# Minibinder variants against a Lactobacillaceae universal stress protein

A glutamate stood out among the aromatic and methionine side chains on the helical side of this site, on a universal stress protein from Lactobacillaceae. The site also took in a largely hydrophobic strand near the C-terminus and part of the N-terminal loop.

Target sequence: MWLEVVIMFKNILVPLDGSKDSFKALAYAKEMAQMFSATLFVTTIIDPSVAIPAGVPSVGGIVPVQVELNVREEAAHVIDEAKKELAGTNILVKYTIVSGTVNDEIATNLPEKEEIDLIVLGKSGKSALEKLIVGSVTKYVVQHAEVPVLVTEAASE

Starting binder, 66 residues: MKEITFEELDQEFEKIKKEAYKKYGEDAILKPVPAIKRKKSTIALLIMVKVGGRTYPFSRLYKLRQ

Folding the sequences together gives this model.
């Protein structure tokens, strides 16, 4: 247990935001899950404070149904694309859509809940302006996660 | 656990590749992954070794020194 143990991963987390970089991370996570016979956790995170536009009237604490449906449909689309990428594999995959603060869910909450022992991230997210720079979520997770982190290279256009 | 700097990573990967070839044969296809950052300044250098339709992990753990 304390000695030079061969690296083994059992539960791999790959958060997806729909960006090309996140899907490159998924391709790496797929190969690693096959090699280690690991369970792959494919998760899209909805942050309600960001996904709901500021100033949207809340009548009795209710946001417009169409806004909530659009956000959930986008998350579902990302998951469907991941299912296509993973089709035909023998990998045990757990697909989830969770609500919460993206940084905290990836760095802390999901790893504690699901006993994640590897986080696989793209270099940047959906923002094209940060394509050449490490994204803010990736920076946060590398700094704060207590489990191993693999950051993949940017996807080519 | 051996200590290395960021500047020594490429050199260490080349050493690990040579060791992987000795273990799996010169016909192996080696795919290094980006270095895996672990806590307490530990990193893992991992190569996916493809031989005979199977993929094997080949790895070493290091402590990262400034």
């Amino acid at each position: 247990m304390w000695l030079e143990v061969v690296i083994m991963f059992k539960n791999i987390l790959v958060p997806l935001d729909g960006s090309k970089d996140s899907f490159k991370a998924l391709a790496y996570a797929k190969e690693m899950a096959q090699m280690f016979s690991a369970t792959l956790f494919v998760t899209t995170i909805i942050d309600p404070s960001v996904a709901i536009p500021a100033g949207v009237p809340s009548v009795g604490g209710i946001v417009p149904v169409q806004v909530e449906l659009n956000v959930r449909e986008e998350a579902a689309h990302v998951i469907d694309e991941a299912k296509k990428e993973l089709a035909g594999t023998n990998i045990l995959v757990k697909y989830t859509i969770v609500s919460g603060t993206v940084n905290d869910e990836i760095a802390t909450n999901l790893p504690e809940k699901e006993e994640i022992d590897l986080i696989v991230l793209g270099k940047s997210g959906k923002s094209a302006l940060e394509k050449l720079i490490v994204g803010s979520v990736t920076k946060y997770v590398v700094q704060h996660a207590e489990v191993p982190v693999l950051v993949t290279e940017a996807a080519s256009e | 656990m051996k200590e290395i700097t960021f500047e020594e990573l490429d050199q260490e990967f080349e050493k690990i590749k040579k060791e992987a070839y000795k273990k799996y044969g010169e016909d192996a296809i080696l795919k290094p992954v980006p270095a895996i950052k672990r806590k307490k300044s530990t990193i893992a250098l991992l190569i996916m070794v493809k031989v005979g339709g199977r993929t094997y992990p080949f790895s070493r753990l290091y402590k990262l020194r400034q």

All structures and outcomes here were computed, so each verdict reflects a predicted interface and not a measured affinity.

In the starting model, the binder's second strand paired with the target through a backbone hydrogen bond from binder K37 to target V149. Its third and fourth strands covered target M35 and F36, while binder K31 and K50 formed salt bridges with target E31. Each candidate was made from, and compared with, the working design, meaning the best one up to that point.

1. K31N, I36F and K39V together were predicted to impair binding. Binder K31 had paired with target E31, while in the second strand I36 had rested on target F9 and L150, and K39 on target E146. The candidate could not be placed reliably, so the effects of lost charge and added bulk could not be separated.

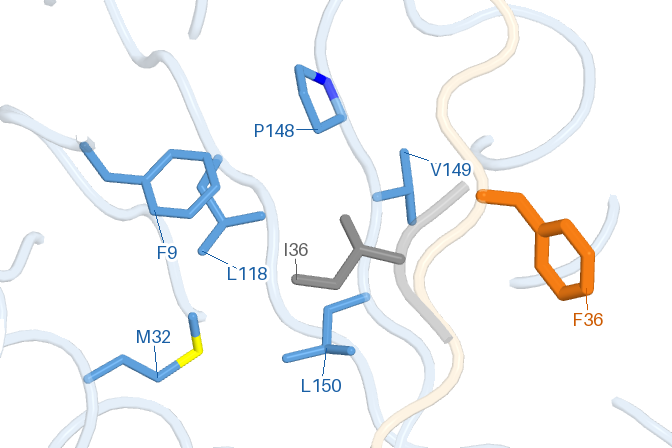
Binder I36F near target F9, M32 and L150, with the old side chain gray, the new one orange and target residues blue. These views use one predicted model apiece and draw its polar contacts as dashes; a bond that most other predictions lack is treated as absent in the text.

2. With P57I, predicted affinity was lower. The proline, in the binder's fourth strand, had lain against target M35 and F36. Its compact ring may have fitted there better than a branched side chain, though no dependable pose was available to confirm this.

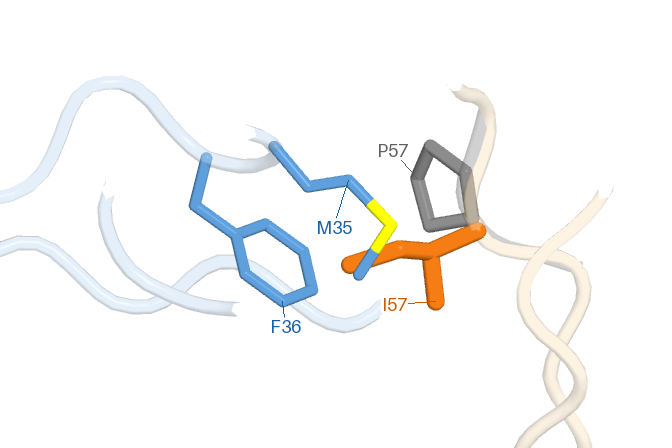
Binder P57I, laid onto the earlier design's pose, beside target M35 and F36.

3. Computed binding went down with K37H. This second-strand lysine had touched target V142 while its backbone bonded to target V149. Histidine may have covered the valine less well, but the candidate's placement was uncertain. The starting sequence remained the working design.

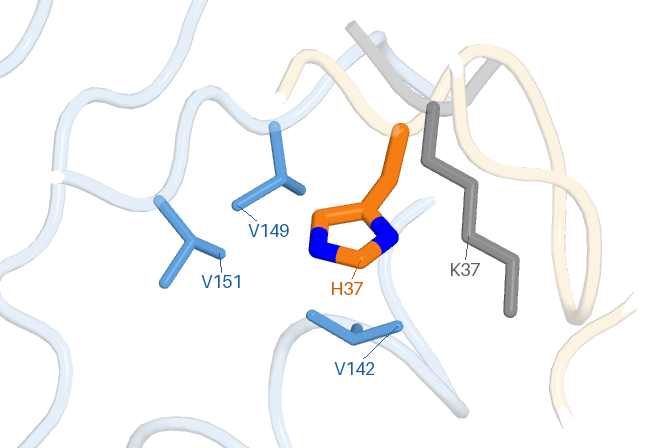
Binder K37H with target V142, V149 and V151.

4. R38M was predicted to improve binding greatly, and it was carried forward. Both side chains lay on target P148 from the second strand, and neighboring binder K37 gained a hydrogen bond to the backbone of target V142. Methionine probably suited the nonpolar proline ring because it offered flexible packing without a charge to accommodate.

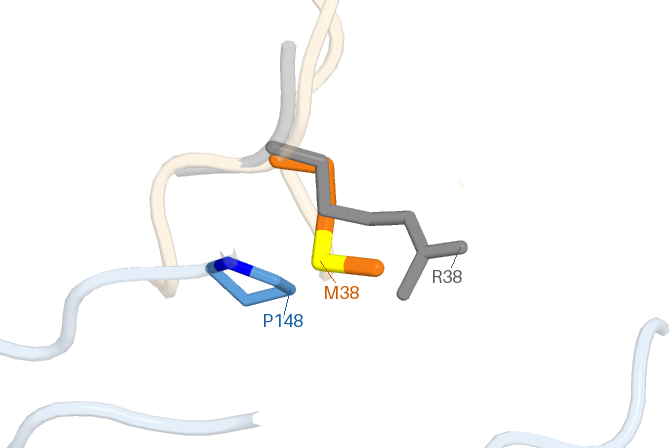
Binder R38M next to target P148.

5. The predicted effect of A44W was strongly negative. Alanine in the third strand had only grazed target I7, whereas tryptophan reached target I7, F9 and F36. Binder L46 moved from target F36 to M32, binder I36 left target F9, and binder K23 lost its salt bridge with target E4. The large ring apparently made its contacts at the expense of existing ones.

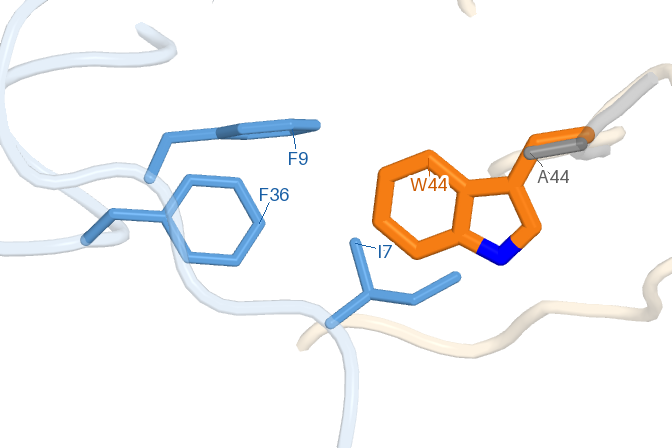
Binder A44W among target I7, F9 and F36.

6. Combining P34E, K37Y and M38F gave a much lower predicted affinity. Binder P34, in a loop, had sat against target Y28 and L150, with K37 on target V142 and M38 on target P148. No trustworthy pose emerged. Placing a carboxylate against a hydrophobic patch was a plausible cost, but none of the mutations was tested alone.

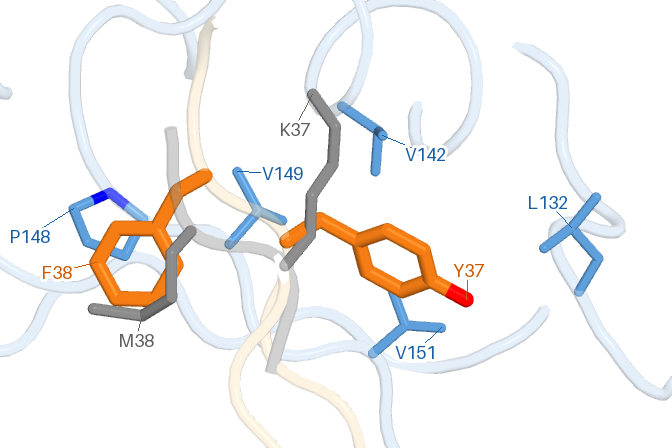
Binder K37Y and M38F with target V142, P148, V149 and V151.

7. K2E, F6R and R60P were predicted to be very harmful as a set. Binder K2, in a loop, and F6, in the first helix, had made no lasting target contact, while R60 in the fourth strand had touched target W2. The candidate had no reliable placement. Proline could have disrupted the strand, or losing phenylalanine could have weakened the binder's own fold.

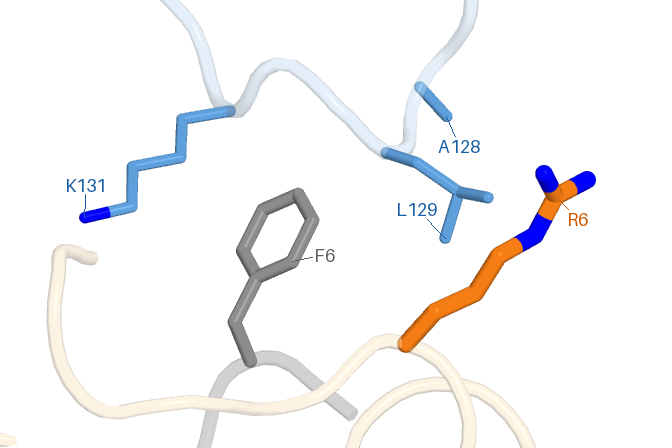
Binder F6R, laid onto the earlier design's pose, with target A128, L129 and K131.

8. Computed binding went up with L9V, A35L and K37Y, and all three entered the working design. Binder position 9, in the first helix, had no steady target contact before or after. In the loop, A35 had only brushed target V149, whereas L35 made a backbone hydrogen bond with target V151. Binder Y37 kept the backbone pairing with target V149 and covered both V142 and V151, giving up the hydrogen bond to V142.

Nearby, binder K39 gained a salt bridge with target E146, P34 reached target T152 and L46 reached target M32, while V33 left target Y28 and I36 left target F9. Longer strand pairing and aromatic cover for the valines could explain the gain, although the credit belonged to the group.

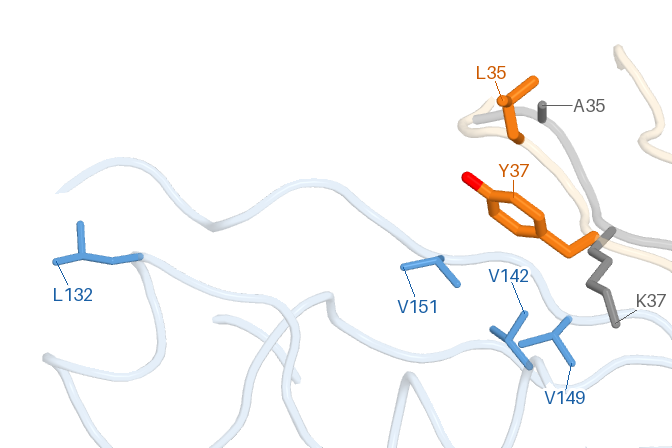
Binder K37Y and A35L alongside target V142, V149 and V151.

9. A44W, now on the updated working design, was again predicted to impair binding severely. The tryptophan met target I7 and P148, and the binder shifted. Binder L46 came away from target M32 and F36, and M48 from target E31. In both backgrounds, bulk at position 44 seemed to disturb the third strand's seat on the target helix.

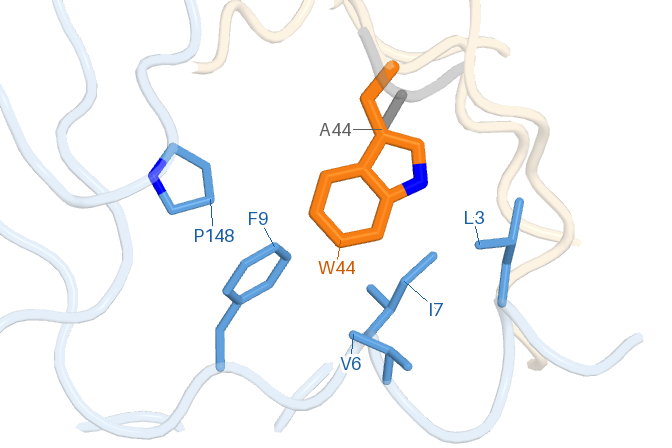
Binder A44W with target I7, F9 and P148.

10. Predicted affinity was far lower with M48R, R60I and L61K. In the third strand, R48 stayed on target M35 and formed a salt bridge with target E31, while binder K31 lost its own bridge to that glutamate. In the fourth, I60 touched target E4 instead of W2, and K61 stayed on target V5. One salt bridge had merely replaced another, and a charged residue now lay against a valine, but the loss could not be assigned to any one mutation.

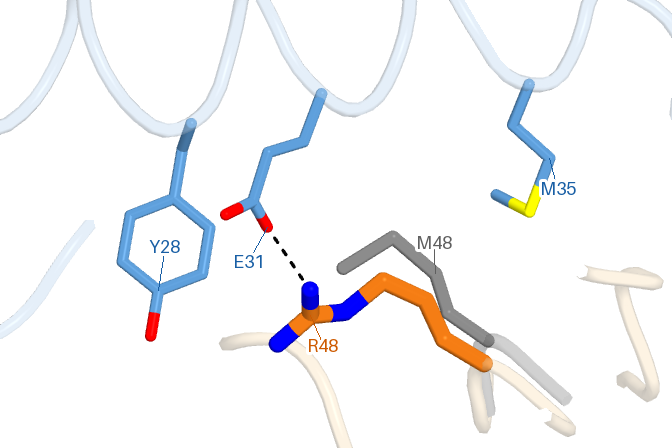
Binder M48R near target Y28, E31 and M35.

11. K31N alone was predicted to be harmful. The first-strand lysine's salt bridge with target E31 disappeared, and the shorter, neutral asparagine found no stable partner. This suggested that the charge pair mattered, and that its removal may have contributed to the result for candidate 1.

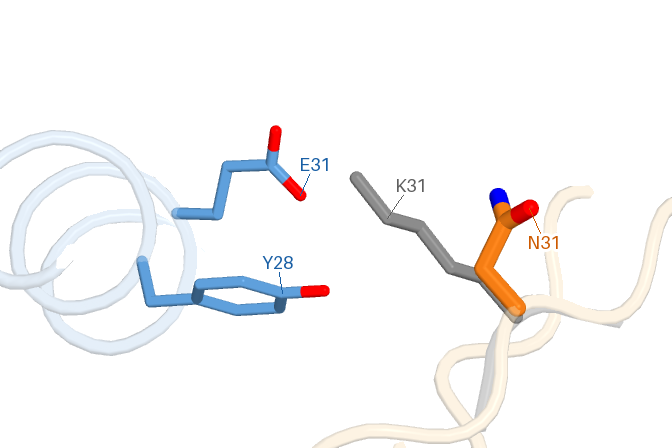
Binder K31N beside target Y28 and E31.

12. P34H sent computed binding sharply down. Histidine kept the loop's contacts with target Y28 and L150 but not T152. Farther away, binder L46 lost target F36 and M48 lost target E31. Proline's rigidity may have held the loop in a shape that let the binder meet the target's strand and helix together.

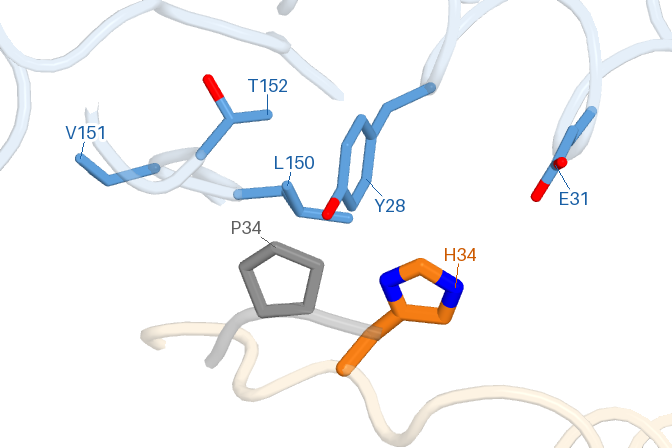
Binder P34H with target Y28, L150 and T152.

13. For K39L, the predicted effect was large and negative. Leucine still lay against target E146 and also reached V147, but it could not keep the lysine's salt bridge with E146. At this second-strand position, complementary charge appeared to be worth more than extra hydrophobic contact.

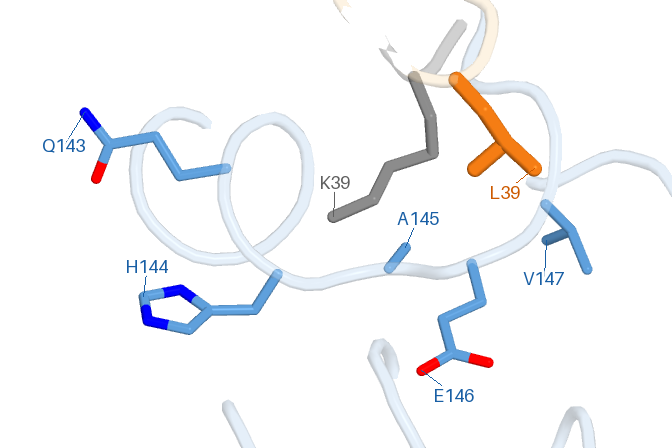
Binder K39L near target E146 and V147.

14. L46H was predicted to be highly harmful. The third-strand leucine had nestled against target M32 and F36, and the candidate could not be positioned with confidence. A polar imidazole was probably a poor match for this oily face of the helix.

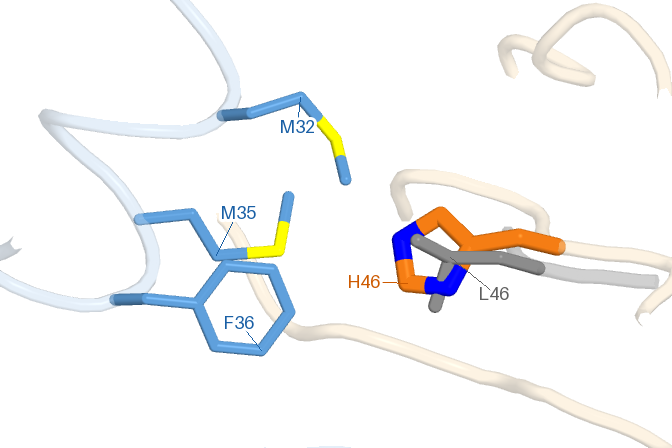
Binder L46H with target M32, M35 and F36.

15. Predicted affinity was higher with R60Y, which joined the working design. Arginine had touched only target W2, whereas tyrosine lay along W2, L3 and E4. Binder Y62 gained packing and a hydrogen bond with target W2, and K50 regained its salt bridge with target E31, although L46 lost target M32. The flat ring probably gave the target's N-terminal loop a broader surface to settle on.

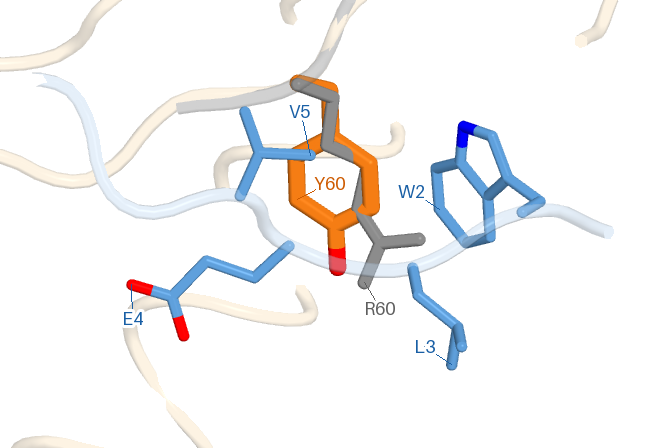
Binder R60Y alongside target W2, L3, E4 and V5.

16. Computed binding went down steeply with P34R. Arginine left the proline's patch of target Y28, L150 and T152 and touched E153 instead. Binder L35 lost its backbone bond to target V151, L46 lost target F36, and K2 lost target W2. Renewed contacts of binder I36 with target F9 and L46 with target M32 did not compensate. As with histidine, the result suggested that this loop depended on a compact, rigid residue.

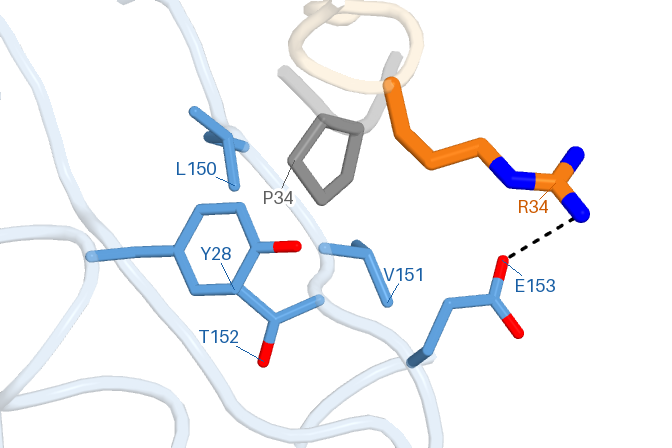
Binder P34R with target Y28, L150, T152 and E153.

The best design overall was candidate 15, carrying L9V, A35L, K37Y, R38M and R60Y. Its predicted binding was far better than that of the start, and its interface was modelled with confidence.

Final sequence: MKEITFEEVDQEFEKIKKEAYKKYGEDAILKPVPLIYMKKSTIALLIMVKVGGRTYPFSYLYKLRQ

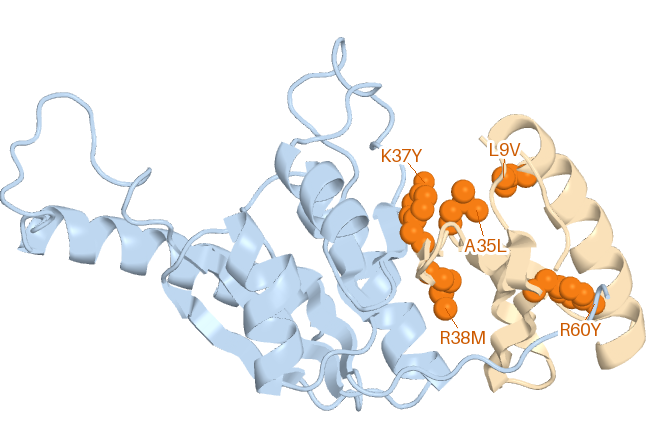
The final complex, with the target pale blue, the binder pale orange and side chains that differ from the start as orange spheres.

The predictions favored a binder that paired its backbone with target V149 and V151 through positions 37 and 35. Around that pairing, they preferred proline at 34 against target Y28 and L150, and methionine over arginine at 38 against target P148. Tyrosine at 37 covered target V142 and V151, though its support came only from a combined change. Lysines at binder 31 and 39 were favored opposite target E31 and E146. Binder L46, M48 and P57 supplied nonpolar cover for the helix around target M35 and F36, and tyrosines at 60 and 62 engaged target W2.

The predictions disfavored replacing either of those lysines with the neutral residues tried, putting histidine at 37 or 46, and exchanging the prolines at 34 or 57. They also went against tryptophan at binder 44, where a small side chain left the neighboring contacts intact.